# A minibinder for a DUF559 domain-containing protein from Alphaproteobacteria

Target sequence: MGRSSIDQTTRARSRRLRREMTHQEVKLWLKLRELNRLGAGFRRQGAIGPYIADFVWFTARLVIEVDGDQHGNLRQATDLQRDDWLRQEGFIVQRFWNHEIDGNLDGVMQAISERIQCRLEGN

Starting binder: MKSLEELLEELFRGLKALGLKDENKRKLYLYISYHHISKATGVSFKEVKKRFKPVYKRMEKKEAAQ

This is the structural model for those sequences.
């Protein structure tokens, strides 16, 4: 029973309701704001059913997540449940590590742009 | 209710106002715009994209004549 501690989904959701973004989330958000100027619809901390996404564009059904460079088994299982639920709702989840944001932001943005193009063309 | 033609003319004007020189950014802006126009009009994304080319040429000629 996960009730003796807040289960991993609830804990991740609680942390993602924090008002402050990490340094890597700020870096990515500034780039996503540039895409919003071009007509994208990314929002921070978007509620999708029982989950909170780091960044979401609702009408494109695209979620972008920034993850720390470590995973536990419980976190991995919670991520799979969350991703499966989001996928069933038509969302695509793109994940990037903090070190990718810090060391290859241009490549991250290229990958996001390619996903956007695919998604908007009917995928 | 704006027509497909009016929305595509607005796209031309928006593209010119932005002045995007980076080809990849220009392409992404167009893809995003085609999606929004498709949703607003019920015309398929593919048809919206196809129809923009003649609109662009016509609007370009209008500007050159002024």

All structures and binding changes here were computed from predicted interfaces, and none was measured.

## The middle of binder helix 2

The Ile32Leu candidate was dropped, as it was predicted to bind worse than the starting design, the first reference. Binder Ile32 had packed against target Leu38, Gly39, Ala40, Trp57 and Leu120, whereas the leucine version could not be placed reliably. Leucine is equally large and hydrophobic but branches farther from the backbone, so shape probably mattered.

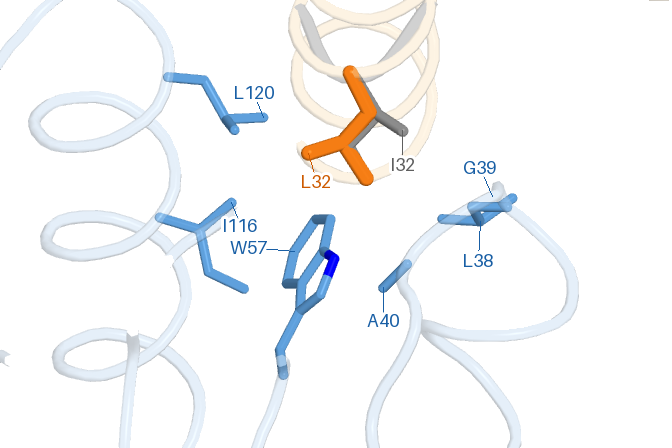
Ile32Leu overlaid on the reference pose near target Leu38, Trp57 and Leu120, with the old side chain gray, the new one orange and target residues blue. Dashes in these pictures mark polar contacts in a single prediction; the description keeps to bonds found in a majority of the models.

For Ile32Ala, the predicted verdict was an impaired binder. Again no dependable pose emerged. Alanine's methyl group probably could not fill the space that isoleucine had occupied.

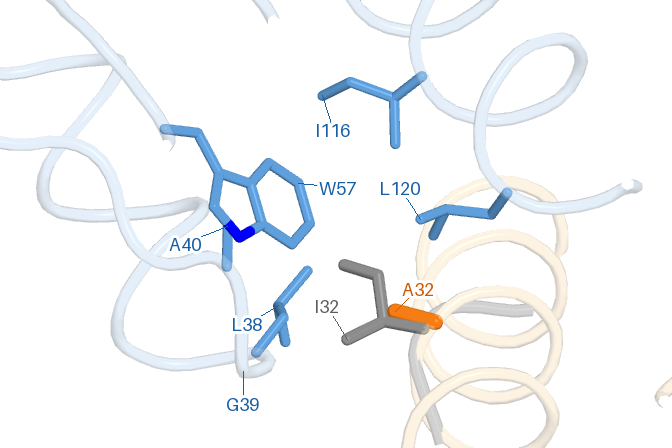
Ile32Ala overlaid on the reference pose near target Leu38, Trp57 and Leu120.

Introducing Tyr29Phe improved predicted binding, and this candidate became the reference. Both rings packed on target Leu38, so removing the hydroxyl may have suited that nonpolar neighbor. Binder Asn24 also gained a hydrogen bond to target Gln110, and binder Lys27 settled against target Gln117.

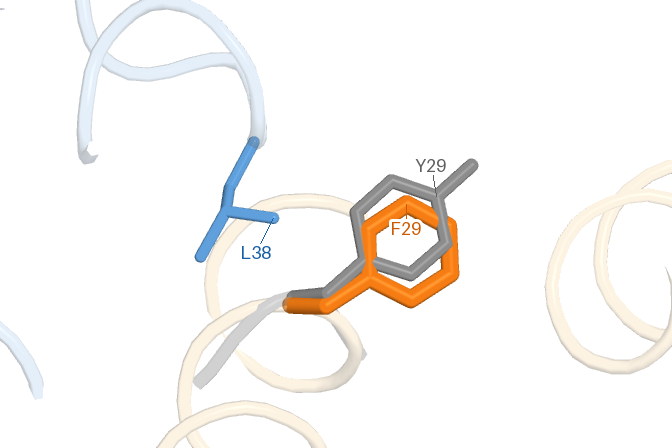
Tyr29Phe beside target Leu38.

With Leu28Ser in place, predicted binding fell sharply. Binder Leu28 had rested on target Leu35 and Ile116, and the serine candidate had no trustworthy pose. A small polar side chain probably left this hydrophobic patch uncovered.

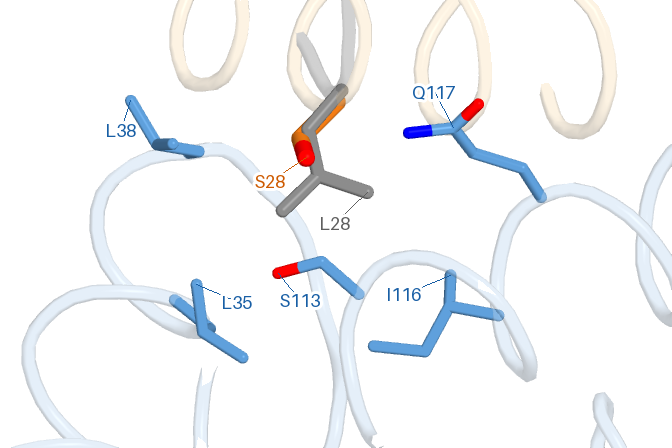
Leu28Ser overlaid on the reference pose near target Leu35 and Ile116.

## Binder helices 2 and 3 along the target's last helix

With Ile32Leu+Phe45Met, the binder was predicted to rank far below the reference. Phe45, in binder helix 3, had packed on target Leu120 and Glu121, but this candidate's placement was uncertain. Leu32 had already been unfavorable alone. Trading a rigid ring for flexible methionine may have added to the loss.

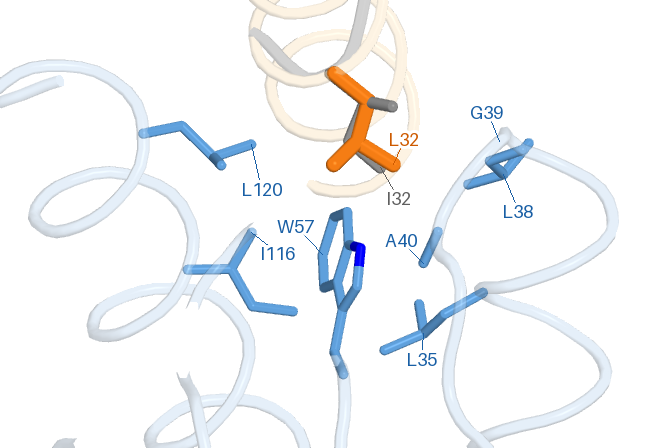
Ile32Leu overlaid on the reference pose near target Leu38, Trp57 and Leu120.

Tyr31Ile+Ile32Val was set aside as a weaker predicted binder. Binder Tyr31 had lain against target Gln117 and Glu121, and the new pair gave no convincing pose. Valine keeps isoleucine's branching but is a carbon smaller and may have underfilled the site, though the two effects could not be separated.

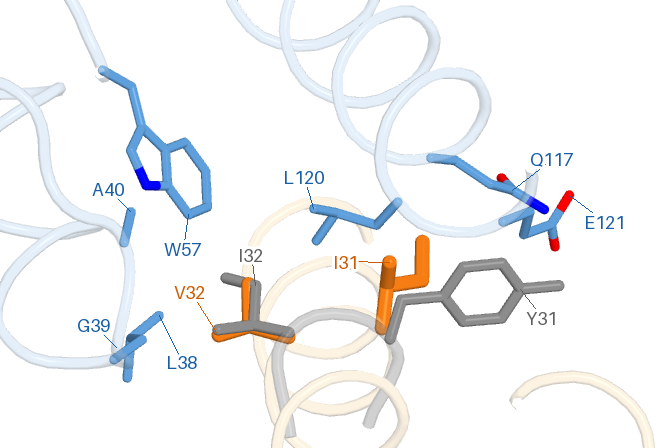
Tyr31Ile+Ile32Val near target Leu38, Trp57, Gln117 and Glu121.

Leu28Ile was judged an equivalent binder in the predictions, so the reference stood. Isoleucine kept target Ile116 and exchanged target Leu35 for Ser113 and Gln117. Binder Lys25 gained a salt bridge to target Glu34, while binder Ile32 lost target Leu38. These shifts may have balanced, and position 28 seemed less particular about shape than position 32.

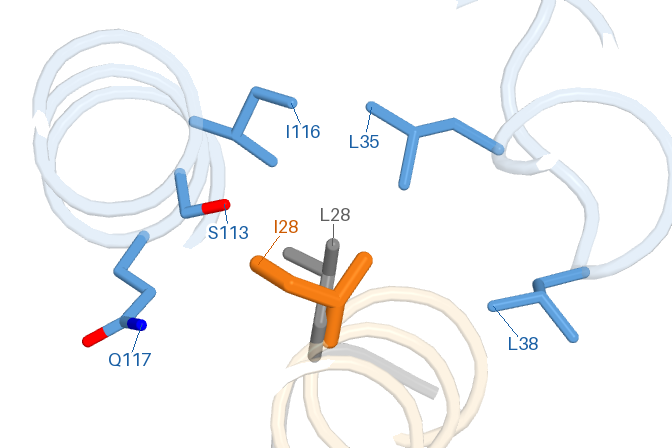
Leu28Ile among target Leu35, Ser113, Ile116 and Gln117.

Introducing Tyr31Arg impaired predicted binding. Tyrosine had packed on target Gln117 and Glu121. Arginine might in principle pair with that glutamate, but no reliable pose was found. Its long, charged side chain may have fitted poorly, although the contacts did not show why.

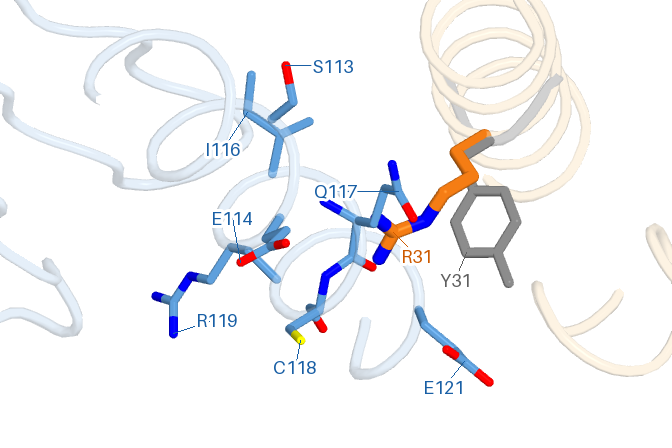
Tyr31Arg overlaid on the reference pose near target Gln117 and Glu121.

## The binder's loop and its neighboring helices

With Leu20Ile+Phe45Ile, predicted binding dropped steeply. Leu20, in the binder's loop, had touched target Leu38, and binder Phe45 had covered target Leu120 and Glu121. The candidate could not be positioned with confidence. Both new residues were hydrophobic, so shape or the lost ring was a plausible cause, but neither substitution was tested alone.

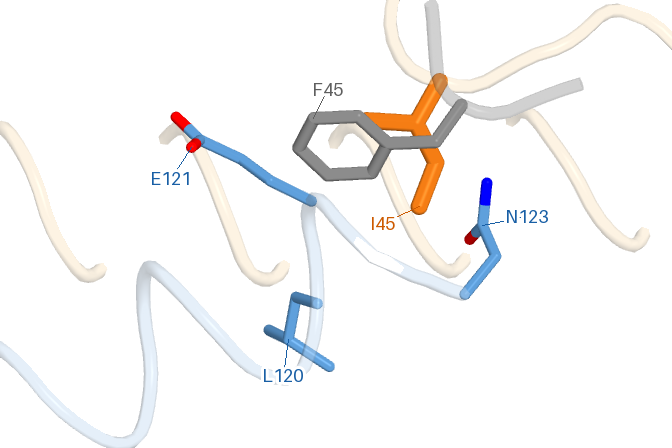
Phe45Ile near target Leu120, Glu121 and Asn123.

Leu20Ser+Lys57Glu was predicted to rank above the reference and replaced it. Binder Ser20 gave up the contact with target Leu38, which binder Lys25 now took on. Binder position 57, in helix 3, made no lasting target contact before or after. The contacts did not clearly explain the gain, but leucine at position 20 appeared dispensable.

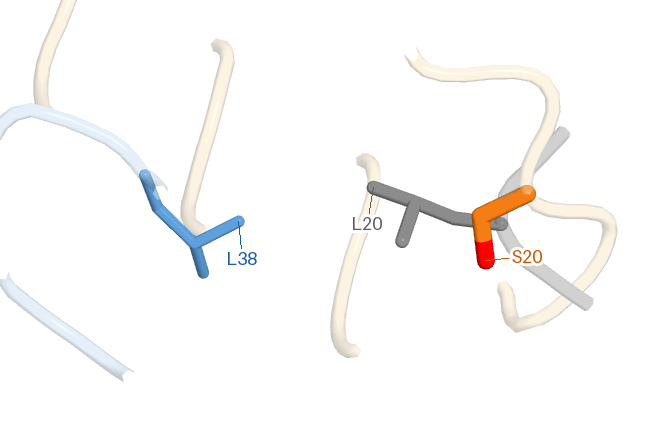
Leu20Ser near target Leu38.

Ile32Glu+His36Thr was dropped, with far worse predicted binding. Binder His36 had hydrogen-bonded to the backbone of target Gly39, and this candidate lacked a credible pose. Burying glutamate's charge among target Leu38, Trp57 and Leu120 would be costly, and threonine may have been too short to reach Gly39. Either could have contributed.

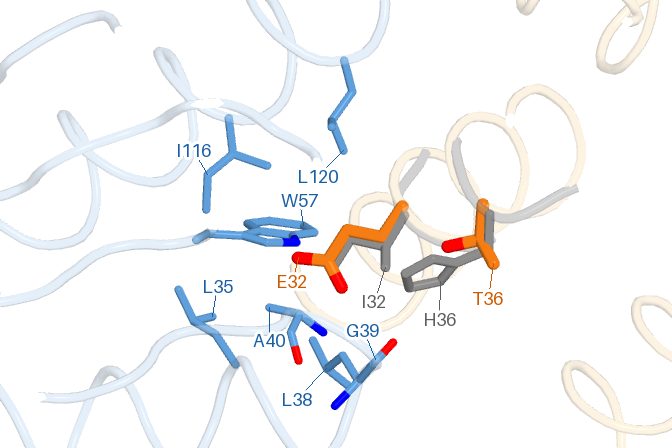
Ile32Glu+His36Thr overlaid on the reference pose near target Leu38, Gly39, Trp57 and Leu120.

For Lys27Tyr+Lys49Ser, the predicted verdict was a poorer binder. Binder Tyr27 packed on target Gln117 as lysine had, so the ring found no new partner. Binder Lys49 had grazed target Glu121, whereas serine made no steady contact, and binder Ile32 lost target Ala40. Removing positive charge near the glutamate may also have played a part.

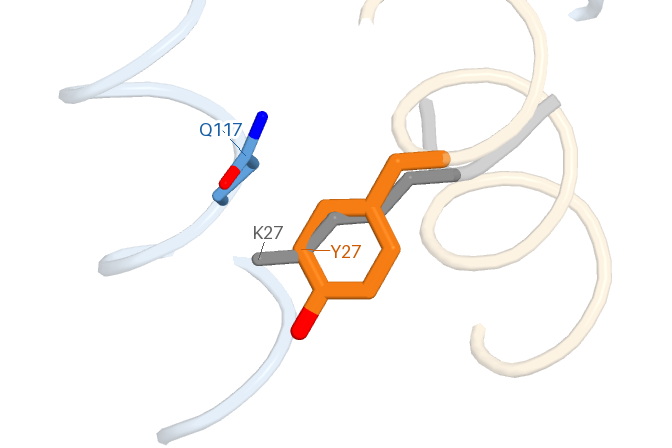
Lys27Tyr beside target Gln117.

## The binder face around target Leu120

Introducing Leu28His+Ile32Phe+Phe45Asn greatly impaired predicted binding, and the pose became uncertain. Binder Leu28 had packed on target Leu38 and Ile116, while binder Ile32 and Phe45 had shared target Leu120. Positions 28 and 45 turned polar and position 32 grew bulkier, so hydrophobic packing could have suffered at any of them.

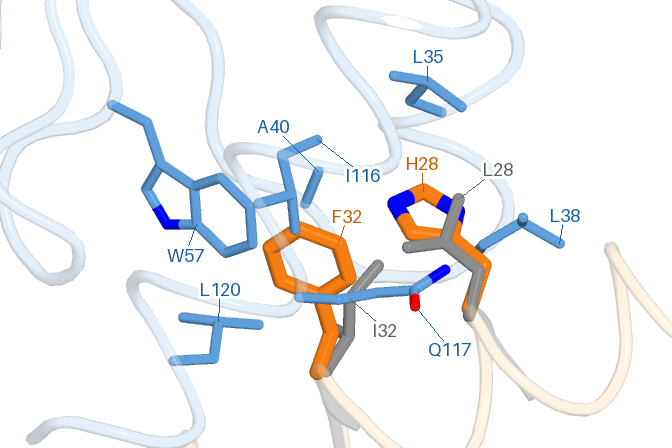
Leu28His and Ile32Phe overlaid on the reference pose near target Leu38, Trp57, Ile116 and Leu120.

With His35Phe in place, predicted binding rose greatly, making this the reference. In binder helix 2, histidine had packed on target Leu120. Phenylalanine kept that contact and reached target Thr59 as well. A larger ring without polar nitrogens probably covered this surface better and was cheaper to bury.

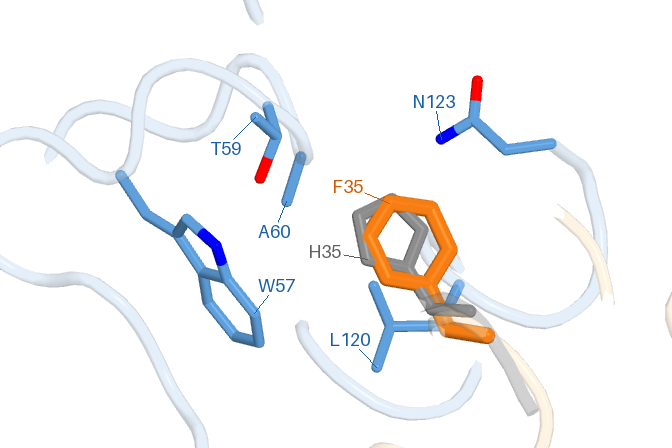
His35Phe among target Trp57, Thr59 and Leu120.

With Phe29Tyr+Phe35Tyr, the binder was predicted to rank well below the reference, by a large margin. Binder Tyr29 still packed on target Leu38. Binder Tyr35 hydrogen-bonded to target Thr59, including its backbone, and packed on target Leu120 and Asn123. Such bonds may not repay the cost of stripping water from a hydroxyl. However, Tyr29 also undid an earlier gain, so the loss could not be assigned to Tyr35 alone.

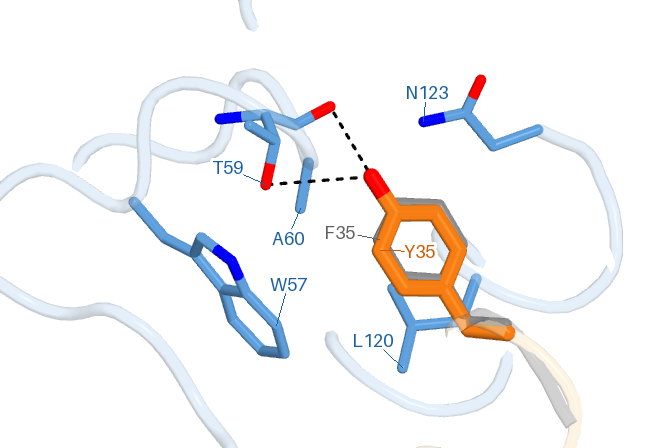
Phe35Tyr among target Thr59, Leu120 and Asn123.

Phe29Ile+Phe45Ile was discarded as a far weaker predicted binder, with no dependable pose. Binder Phe29 had packed on target Leu38, and binder Phe45 on target Leu120 and Glu121. Isoleucine offers less flat surface than a ring and favors helices less than many side chains, which may have mattered at either position.

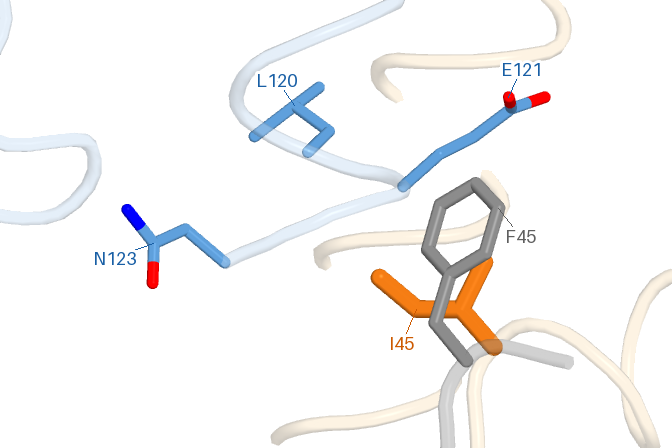
Phe45Ile near target Leu120, Glu121 and Asn123.

Arg26Gln+Tyr31Ala+His36Asn was judged an improved binder in the predictions and became the reference. Binder position 26 had no steady target contact either way. Binder Ala31 only brushed target Gln117 and Leu120, and binder Asn36 preserved the hydrogen bond to the backbone of target Gly39. Binder Phe35 gained target Ala60, while binder Lys27 lost target Gln117. A smaller residue at 31 may have let the helix settle differently, but no substitution could be credited alone.

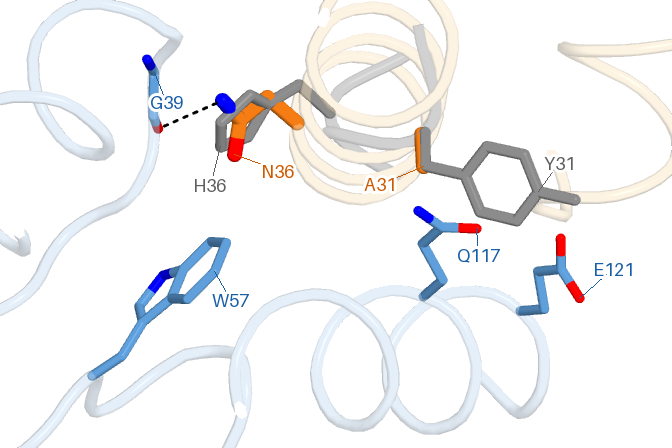
Tyr31Ala and His36Asn near target Gly39, Gln117 and Glu121.

## The interface as a whole

That last candidate was the best overall, with a confidently modelled interface and far better predicted binding than the start. It carried Leu20Ser+Arg26Gln+Tyr29Phe+Tyr31Ala+His35Phe+His36Asn+Lys57Glu.

Final binder: MKSLEELLEELFRGLKALGSKDENKQKLFLAISYFNISKATGVSFKEVKKRFKPVYERMEKKEAAQ

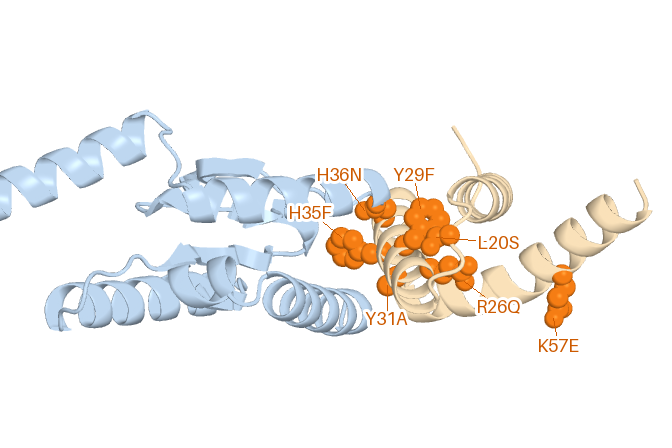
The final complex, with the target pale blue, the binder pale orange and side chains that differ from the start as orange spheres.

The predictions favored a closely fitted hydrophobic face on binder helix 2. At its center they favored Ile32, against target Leu38, Gly39, Ala40, Trp57 and Leu120. Every candidate that replaced it fared worse. Binder position 28 suited leucine or isoleucine against target Ile116, and position 29 suited phenylalanine against target Leu38, which binder Lys25 also touched. Phenylalanine at binder position 35 gave the largest predicted gain and finally contacted target Trp57, Thr59, Ala60, Leu120 and Asn123.

Around that core, binder position 36 accepted histidine or asparagine as a hydrogen-bonding partner for the backbone of target Gly39. Binder Phe45, on target Leu120 and Glu121, seemed worth keeping, although it was only ever changed alongside other residues. Binder positions 20 and 31 did not need large side chains.

The predictions argued against reshaping binder position 32, placing serine at 28 or arginine at 31, and adding hydroxyls to the rings at 29 and, less certainly, 35, even when new hydrogen bonds appeared.